The starting design is a 70-residue minibinder that lays a helix and the edge of a sheet against a CAP domain-containing protein from Enterococcus.

Target sequence: NPVSWDTSLAAAATQRAQQILASNYTIPNNHWSTAGEVLAFYYSAGTDVINAWYTERNMISATGTGHRDWELDPSTTKVGFGYAGQVIVGRSN

Starting binder sequence: MRRYRLRIRRRGGGAATVIVRQEDDDTLVVESAEVVSDRNLTPKVAAYLALEALALGEPFRDYDVEVEED

The predicted pose of the binder on its target:
Amino acid sequence: NPVSWDTSLAAAATQRAQQILASNYTIPNNHWSTAGEVLAFYYSAGTDVINAWYTERNMISATGTGHRDWELDPSTTKVGFGYAGQVIVGRSN
Amino acid sequence: MRRYRLRIRRRGGGAATVIVRQEDDDTLVVESAEVVSDRNLTPKVAAYLALEALALGEPFRDYDVEVEED
Repeated sequence: NPVSWDTSLAAAATQRAQQILASNYTIPNNHWSTAGEVLAFYYSAGTDVINAWYTERNMISATGTGHRDWELDPSTTKVGFGYAGQVIVGRSN
Repeated sequence: MRRYRLRIRRRGGGAATVIVRQEDDDTLVVESAEVVSDRNLTPKVAAYLALEALALGEPFRDYDVEVEED
């Protein structure tokens, strides 16, 4: 299935990254109710976060595979990424 | 309409070729993603990397990305 970049999802991801940075790397309560959102803390430019999400290495997930499931969801048609400091956020529909 | 070919290599192994179509200034659509080798670089991951590289210009630095306009 084709996937496309969605500027609204990317803006939301950036806003989330900025929120987390401002709270000194605290997971906001509404993250757990936001569909299609994955977070990575302490990742910066030059860090392979996509592989980290796939392997769930150094990740917190309600199911233990939530980041991998997000990456592999066949129904996804839109995506956006954003980052601030050492926070990277992915959003999908 | 513009079309891009992205050749992506991940440090540690893995390569992919992704074709992305730009339909307008705000719309980038992945047409295809082919993975050459490596269990850790799936077609969907390659598609995400290609979209981020084109949309943001400096995605994740653990990847080497070459972009050509077709």

Binder L28 and V30, in the third strand, form backbone hydrogen bonds with target W5 and V3. The binder's helix, including V45, Y48, L51 and E52, covers a largely nonpolar patch around target V3, W5, I50 and F81. Binder R10, D62 and Y63 gather around target D48.

All structures here are computed, and every statement about binding rests on prediction rather than measurement. Each trial is compared with the reference, the best design up to that point.

## Trial 1: positions 26 and 42

What happens with D26->T in the binder's third strand and T42->S in a loop?

Predicted stability is essentially unchanged, so the starting design remains the reference. Binder D26 rested against target T7, which threonine only grazes. Binder T42 scarcely reached target L72, and serine finds no lasting partner. Both positions appear peripheral.

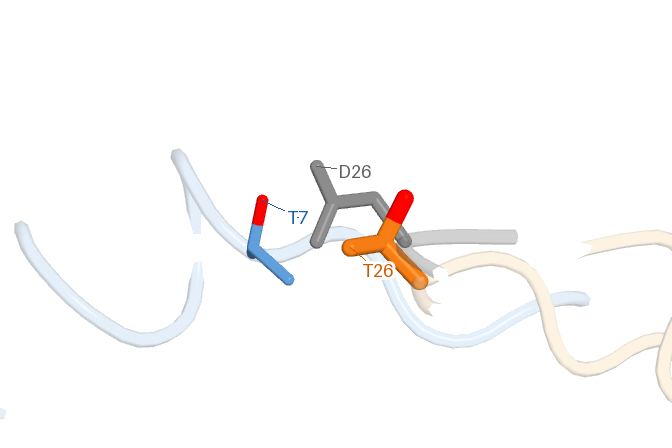
D26->T beside target T7, with the old side chain gray, the new one orange and target residues blue. Each close-up shows one of several predicted models, with close polar atoms joined by dashes; a bond that most other predictions lack is treated as absent in the text.

## Trial 2: positions 47 and 51

How does the binder's helix respond to A47->Y and L51->F?

The pair is predicted to destabilize the complex and is dropped. Binder A47 just brushed target V3, while L51 lay against target V3, S4 and W5. The variant cannot be placed reliably. Two added rings may crowd this segment, but neither can be singled out.

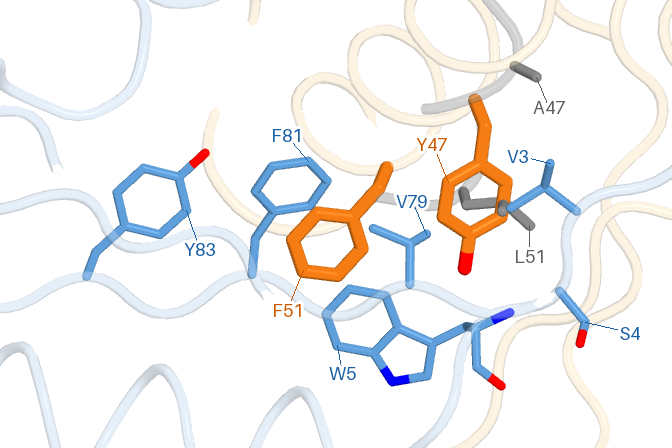
L51->F and A47->Y near target V3, S4 and W5.

## Trial 3: positions 28 and 44

What follows from L28->F in the binder's third strand and K44->F in its helix?

These edits are predicted to destabilize the complex, and the reference stands. Binder L28 paired with the backbone of target W5. Binder K44 leaned on target E71 and hydrogen-bonded to the backbone of target D73, which a phenylalanine side chain cannot do. That loss may matter, though the variant's position is too uncertain to tell.

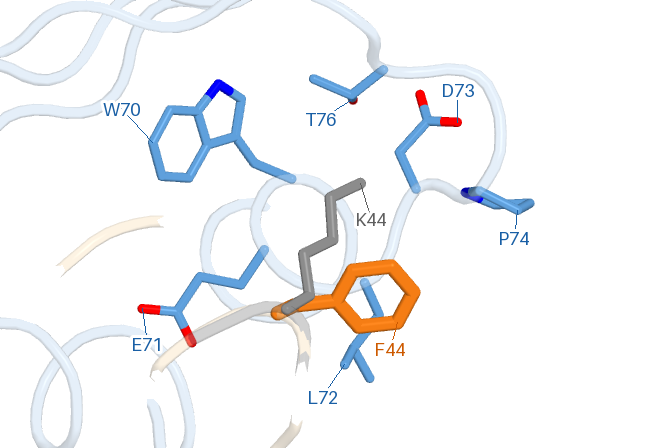
K44->F near target E71, L72 and D73, with the variant laid onto the earlier design's pose.

## Trial 4: position 52

What does E52->I do in the binder's helix?

It is predicted to stabilize the complex and gives a new reference. The glutamate lay against target F81 and hydrogen-bonded to target Y83. Isoleucine gives up that bond, keeps F81 and reaches target I50. A hydrocarbon side chain probably suits these nonpolar neighbors better than a charge that is costly to bury, even though binder Y48 and L51 shed some packing.

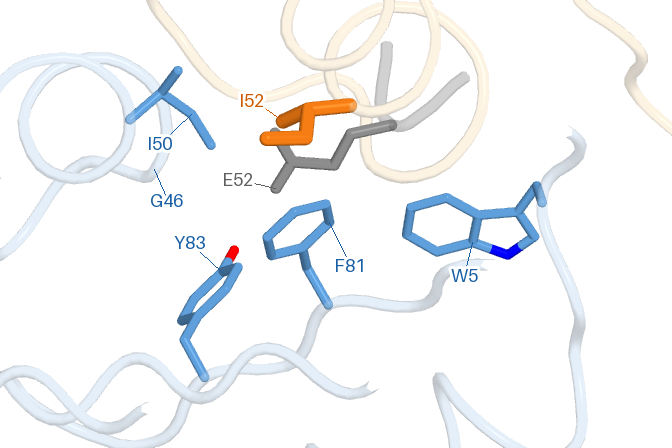
E52->I among target I50, F81 and Y83.

## Trial 5: positions 44 and 55

How do K44->R and A55->E, both in the binder's helix, fare?

Together they are predicted to stabilize the complex, and both are carried forward. Arginine keeps the lysine's contact with target L72 and its bond to the target D73 backbone, and adds a bond to the target E71 backbone. Its broad guanidinium group is well suited to bridging carbonyls. Binder E55 rests on target W5, as alanine did. The extra bond could explain the gain, but neither edit is tested alone.

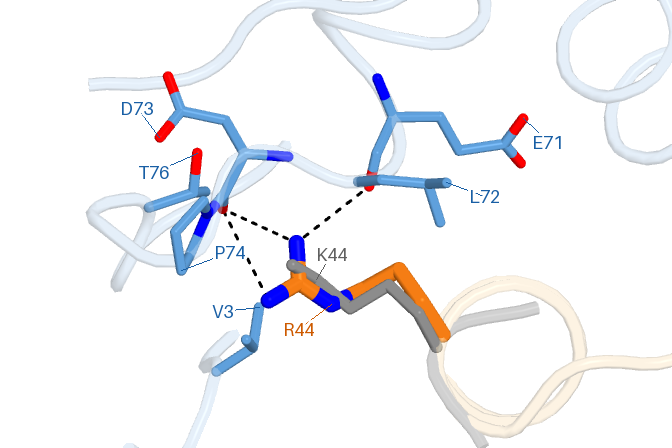
K44->R beside target E71, L72 and D73.

## Trial 6: position 51

What is the effect of L51->T in the binder's helix?

This edit is predicted to destabilize the complex severely and is discarded. The leucine lay against target W5, and with threonine no dependable binding arrangement emerges. Threonine is shorter, more polar and less comfortable in a helix, so it may weaken both the cover over W5 and the helix itself.

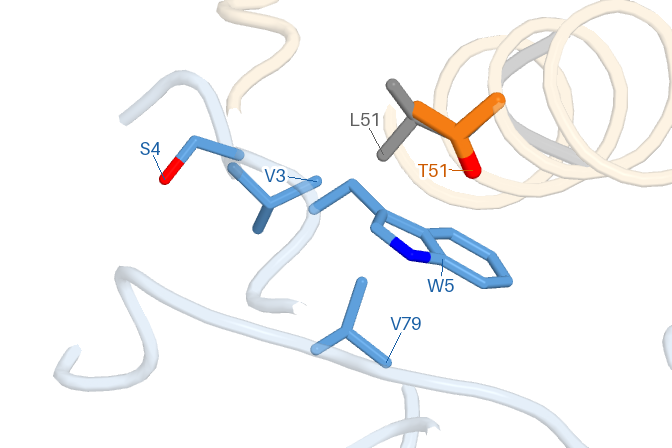
L51->T near target V3, S4 and W5.

## Trial 7: positions 45 and 56

What comes of V45->L and L56->W in the binder's helix?

The combination is predicted to stabilize the complex and becomes the reference. Binder L45 retains the valine's contacts with target I50 and Y54 and extends to target E71. Binder L56 touched target W5 and Y83, whereas tryptophan spreads over target A45, F81, G82 and Y83. A flat ring can lie close over glycine, which has no side chain. Both edits plausibly fill unused space, so the credit cannot be divided.

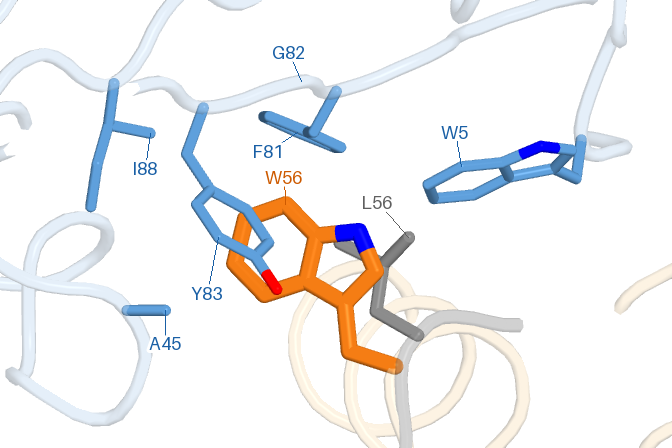
L56->W near target W5, A45, F81, G82 and Y83.

## Trial 8: positions 10 and 51

What happens when R10->Y in the binder's first strand accompanies L51->F in its helix?

A large destabilization of the complex is predicted, and neither edit is kept. Binder R10 touched target N51, but tyrosine makes no persistent contact, and binder Y63 loses its hydrogen bond to target D48. Binder F51 reaches beyond target W5 to target V3, S4 and V79. That wider contact either fails to offset the losses or is itself a sign of crowding.

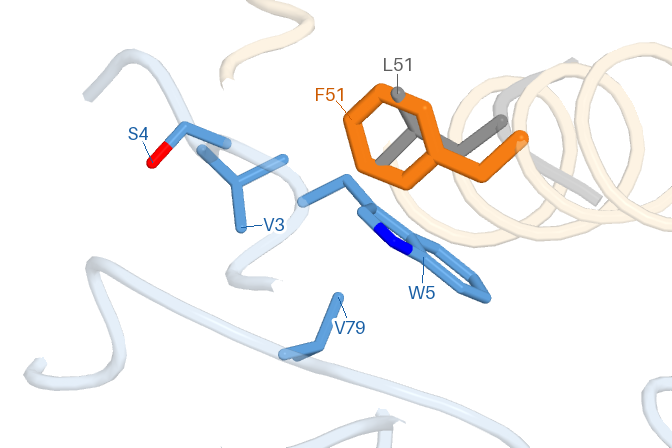
L51->F against target V3, S4, W5 and V79.

## Trial 9: position 67

How does V67->I in the binder's fourth strand compare?

It is predicted to leave stability about where it was, so the reference stays. Neither side chain makes lasting contact with the target. Both are branched, nonpolar and at home in strands, so little changes for the interface.

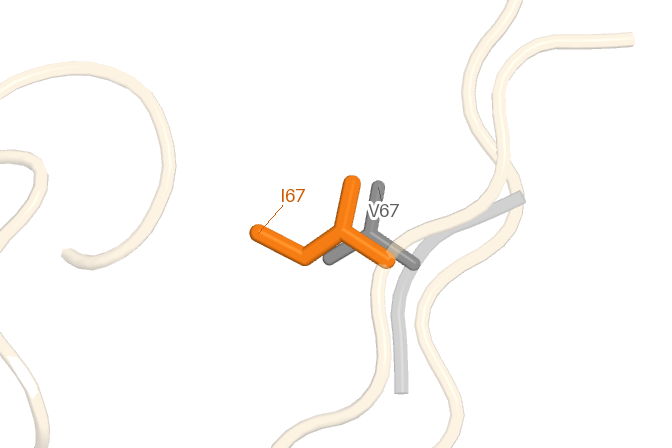
V67->I, with no target residue close enough to be drawn.

## Trial 10: positions 37 and 49

What do S37->D in the binder's third strand and L49->D in its helix bring?

They are predicted to stabilize the complex, and both join the reference. Binder position 37 stays clear of the target. Binder D49 gives up the leucine's packing on target I50 and sits near the like charge of target D48, so the direct contacts do not explain the gain.

A small rearrangement may be responsible. Binder R10 now leans on target D48, binder L45 reaches target L72, and binder D62 gains a backbone bond with target G46 while escaping its own charge conflict with target D48.

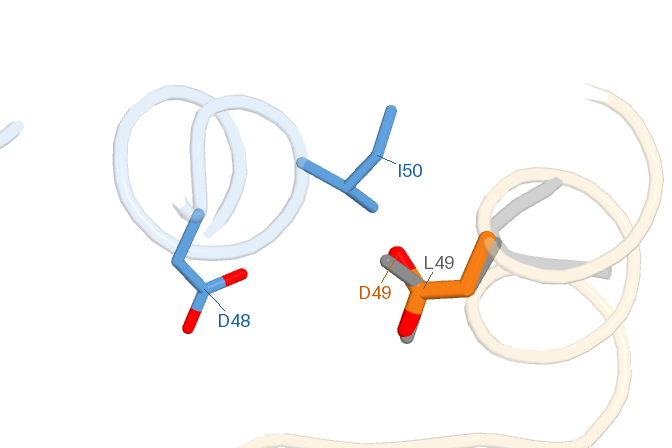
L49->D near target D48 and I50.

## Trial 11: position 48

What results from Y48->M in the binder's helix?

Methionine is predicted to destabilize the complex and is not adopted. The tyrosine nestled among target V3, I50, E71, V79 and F81. Its replacement picks up target W70 but loses V3 and V79, suggesting that a thin, flexible chain fills this pocket less well than a broad ring.

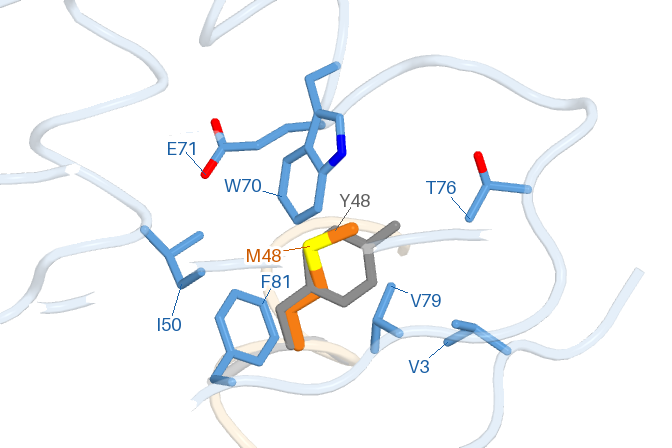
Y48->M among target V3, I50, W70, E71, V79 and F81.

## Trial 12: positions 45 and 48

How do L45->I and Y48->L play out in the binder's helix?

The reference is retained, as the pair is predicted to destabilize the complex. Binder I45 keeps the leucine's partners, target I50, Y54, E71 and L72. Binder L48 loses target V3 and F81, and binder R10, D62 and Y63 lose contacts around target G46 and D48. Removal of the ring is a likely contributor, given trial 11.

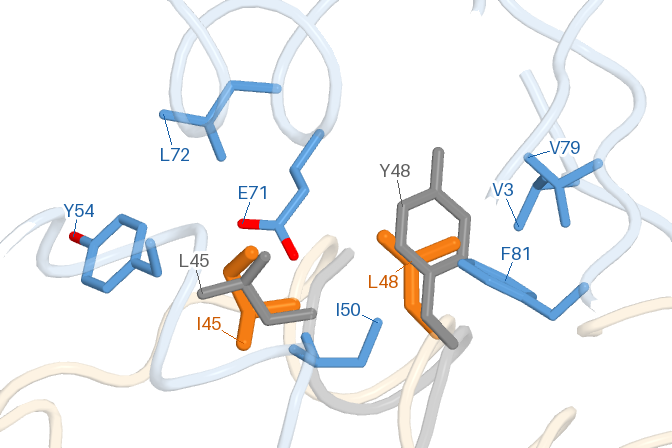
Y48->L and L45->I near target V3, I50, Y54, E71 and F81.

## Trial 13: positions 45 and 56

What do L45->A and W56->Y mean for the binder's helix?

They are predicted to destabilize the complex greatly and are set aside. Binder A45 only skims target I50 and E71, abandoning target Y54 and L72. Binder Y56 gains target W5 and a hydrogen bond to the target F81 backbone, but leaves target A45 and G82. Binder Y63 also loses its bond to target D48. Reduced nonpolar coverage at either edited site could be responsible.

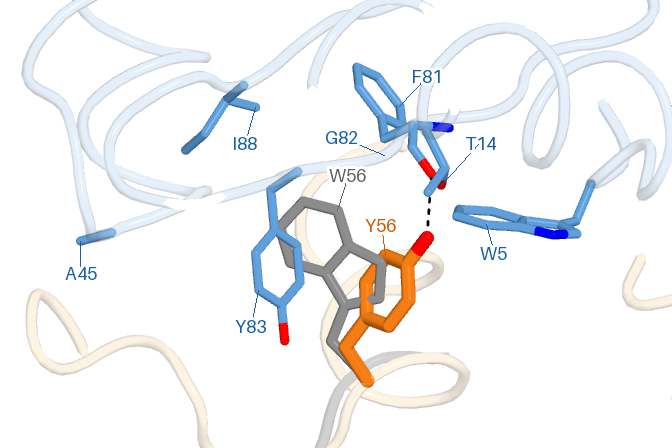
W56->Y near target W5, A45, F81, G82 and Y83.

## Trial 14: positions 45 and 51

What is the outcome of L45->F and L51->F in the binder's helix?

The predicted effect is a strong destabilization of the complex, leaving the reference in place. Binder F45 meets the same target residues as leucine. Binder F51 again extends from target W5 to V3, S4 and V79, while binder V29 and V30 lose their packing on target S4 and V3. The ring may displace the binder's strand. Every variant with F51 fares worse, although each carries another edit.

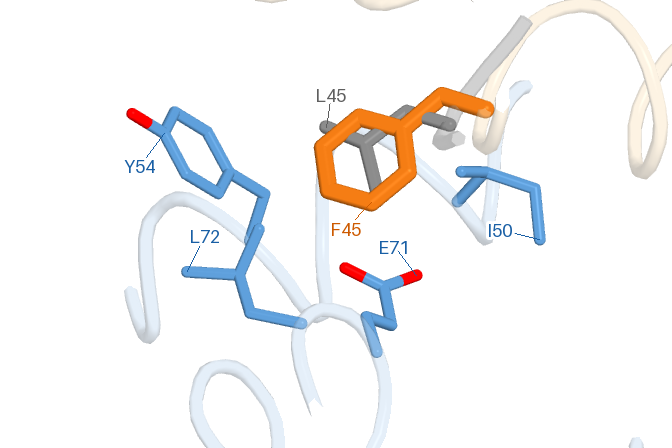
L45->F among target I50, Y54, E71 and L72.

## Trial 15: position 62

What does D62->Y do in the loop before the binder's fourth strand?

This edit is predicted to destabilize the complex and is left behind. The aspartate fitted against target T47 and D48 and hydrogen-bonded to the backbone at target G46 and D48. Tyrosine keeps only the packing on D48, and binder Y63 loses its bond to that residue. A compact polar side chain seems to let the two loops approach more closely.

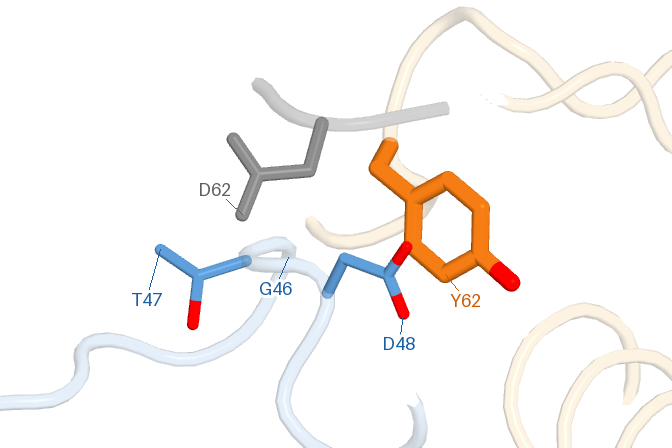
D62->Y near target G46, T47 and D48, with the old binder laid onto the new pose.

## Trial 16: positions 10 and 45

How does R10->Q in the binder's first strand combine with L45->I in its helix?

The two are predicted to destabilize the complex, so the reference holds. Binder R10 formed a salt bridge with target D48 and touched target N51, while neutral glutamine offers just a hydrogen bond to D48. Binder I45 falls short of target L72 here. Either the lost charge pairing or isoleucine's different branching could account for the decline.

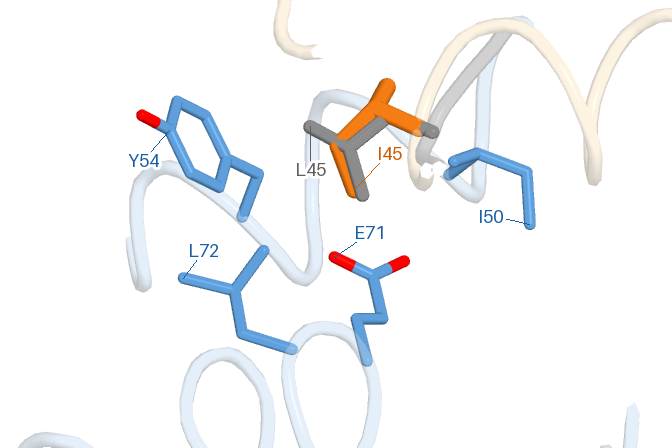
L45->I near target I50, Y54, E71 and L72.

## Trial 17: position 48

What follows from Y48->K in the binder's helix?

Lysine is predicted to destabilize the complex and is not taken forward. It forms a salt bridge with target E71, bonds to that residue's backbone and touches target W70, but loses the tyrosine's contacts with target V3 and V79. The new polar interactions apparently cannot replace the ring's fit, in line with the methionine and leucine variants.

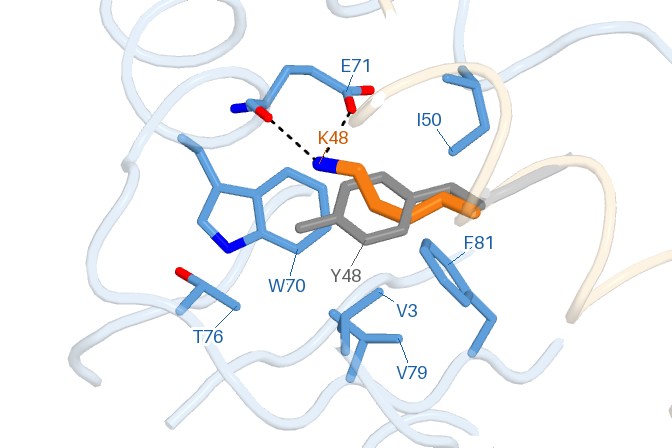
Y48->K among target V3, I50, W70, E71, V79 and F81.

## Trial 18: positions 44 and 45

What happens with the neighboring edits R44->A and L45->Q in the binder's helix?

They are predicted to destabilize the complex sharply, and both are dropped. Binder R44 lay on target L72 and, in this reference, bonded to the target T76 backbone; alanine scarcely reaches the surface. Binder Q45 keeps target I50 and Y54 but loses E71 and L72. This end of the helix probably loosens, and binder D62 and Y63 also lose bonds to target G46 and D48.

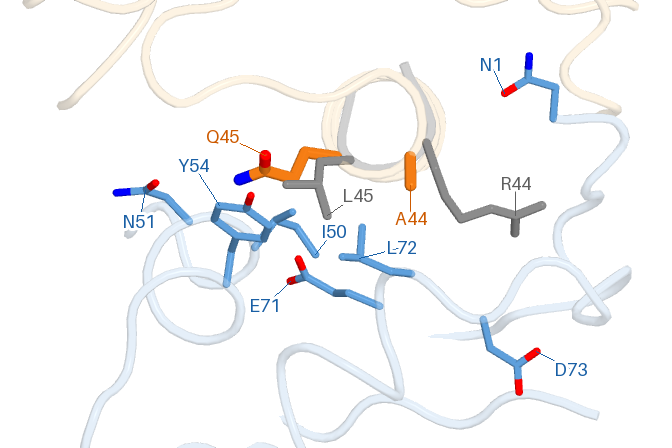
L45->Q and R44->A near target I50, Y54, E71 and L72.

## What this target wants

The best design comes from trial 10 and carries S37->D, K44->R, V45->L, L49->D, E52->I, A55->E and L56->W. Its interface is modelled with confidence, and it is predicted to form a far more stable complex than the starting design.

Final binder sequence: MRRYRLRIRRRGGGAATVIVRQEDDDTLVVESAEVVDDRNLTPRLAAYDALIALEWGEPFRDYDVEVEED

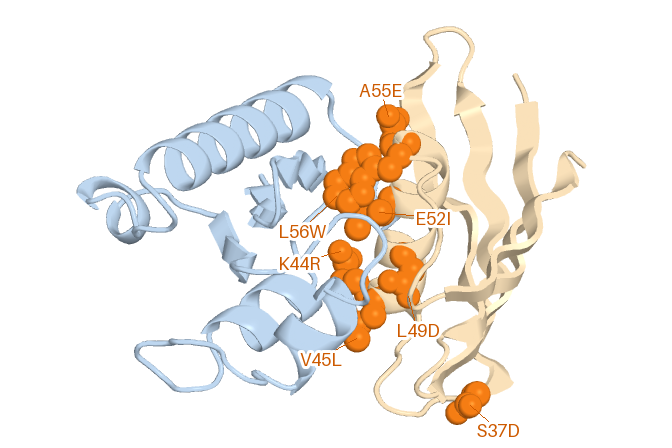
The final complex, with the target pale blue, the binder pale orange and side chains that differ from the start as orange spheres.

The predictions favor a closely fitted nonpolar helix face. Single edits support binder Y48 in the pocket lined by target V3, V79 and F81, binder L51 on target W5, and binder I52 against target I50 and F81. Paired edits suggest leucine at binder position 45, between target I50, Y54 and L72, and tryptophan at 56, over target G82 and Y83.

Around that core, the favored design pairs its third strand with the backbone of target V3 and W5. Binder R44 offers hydrogen bonds to the target backbone, while binder R10, a compact D62 and Y63 surround target D48. Binder D37, D49 and E55 arrive in paired edits, so their individual value is unknown.

The predictions argue against removing the ring at binder position 48, burying a charge at 52, placing tyrosine at 62, or putting threonine, and probably phenylalanine, at 51. Less directly, they discourage giving up arginine at 10 or 44, or leucine at 45. Extra contacts offer little predicted benefit when they come at the expense of this fit.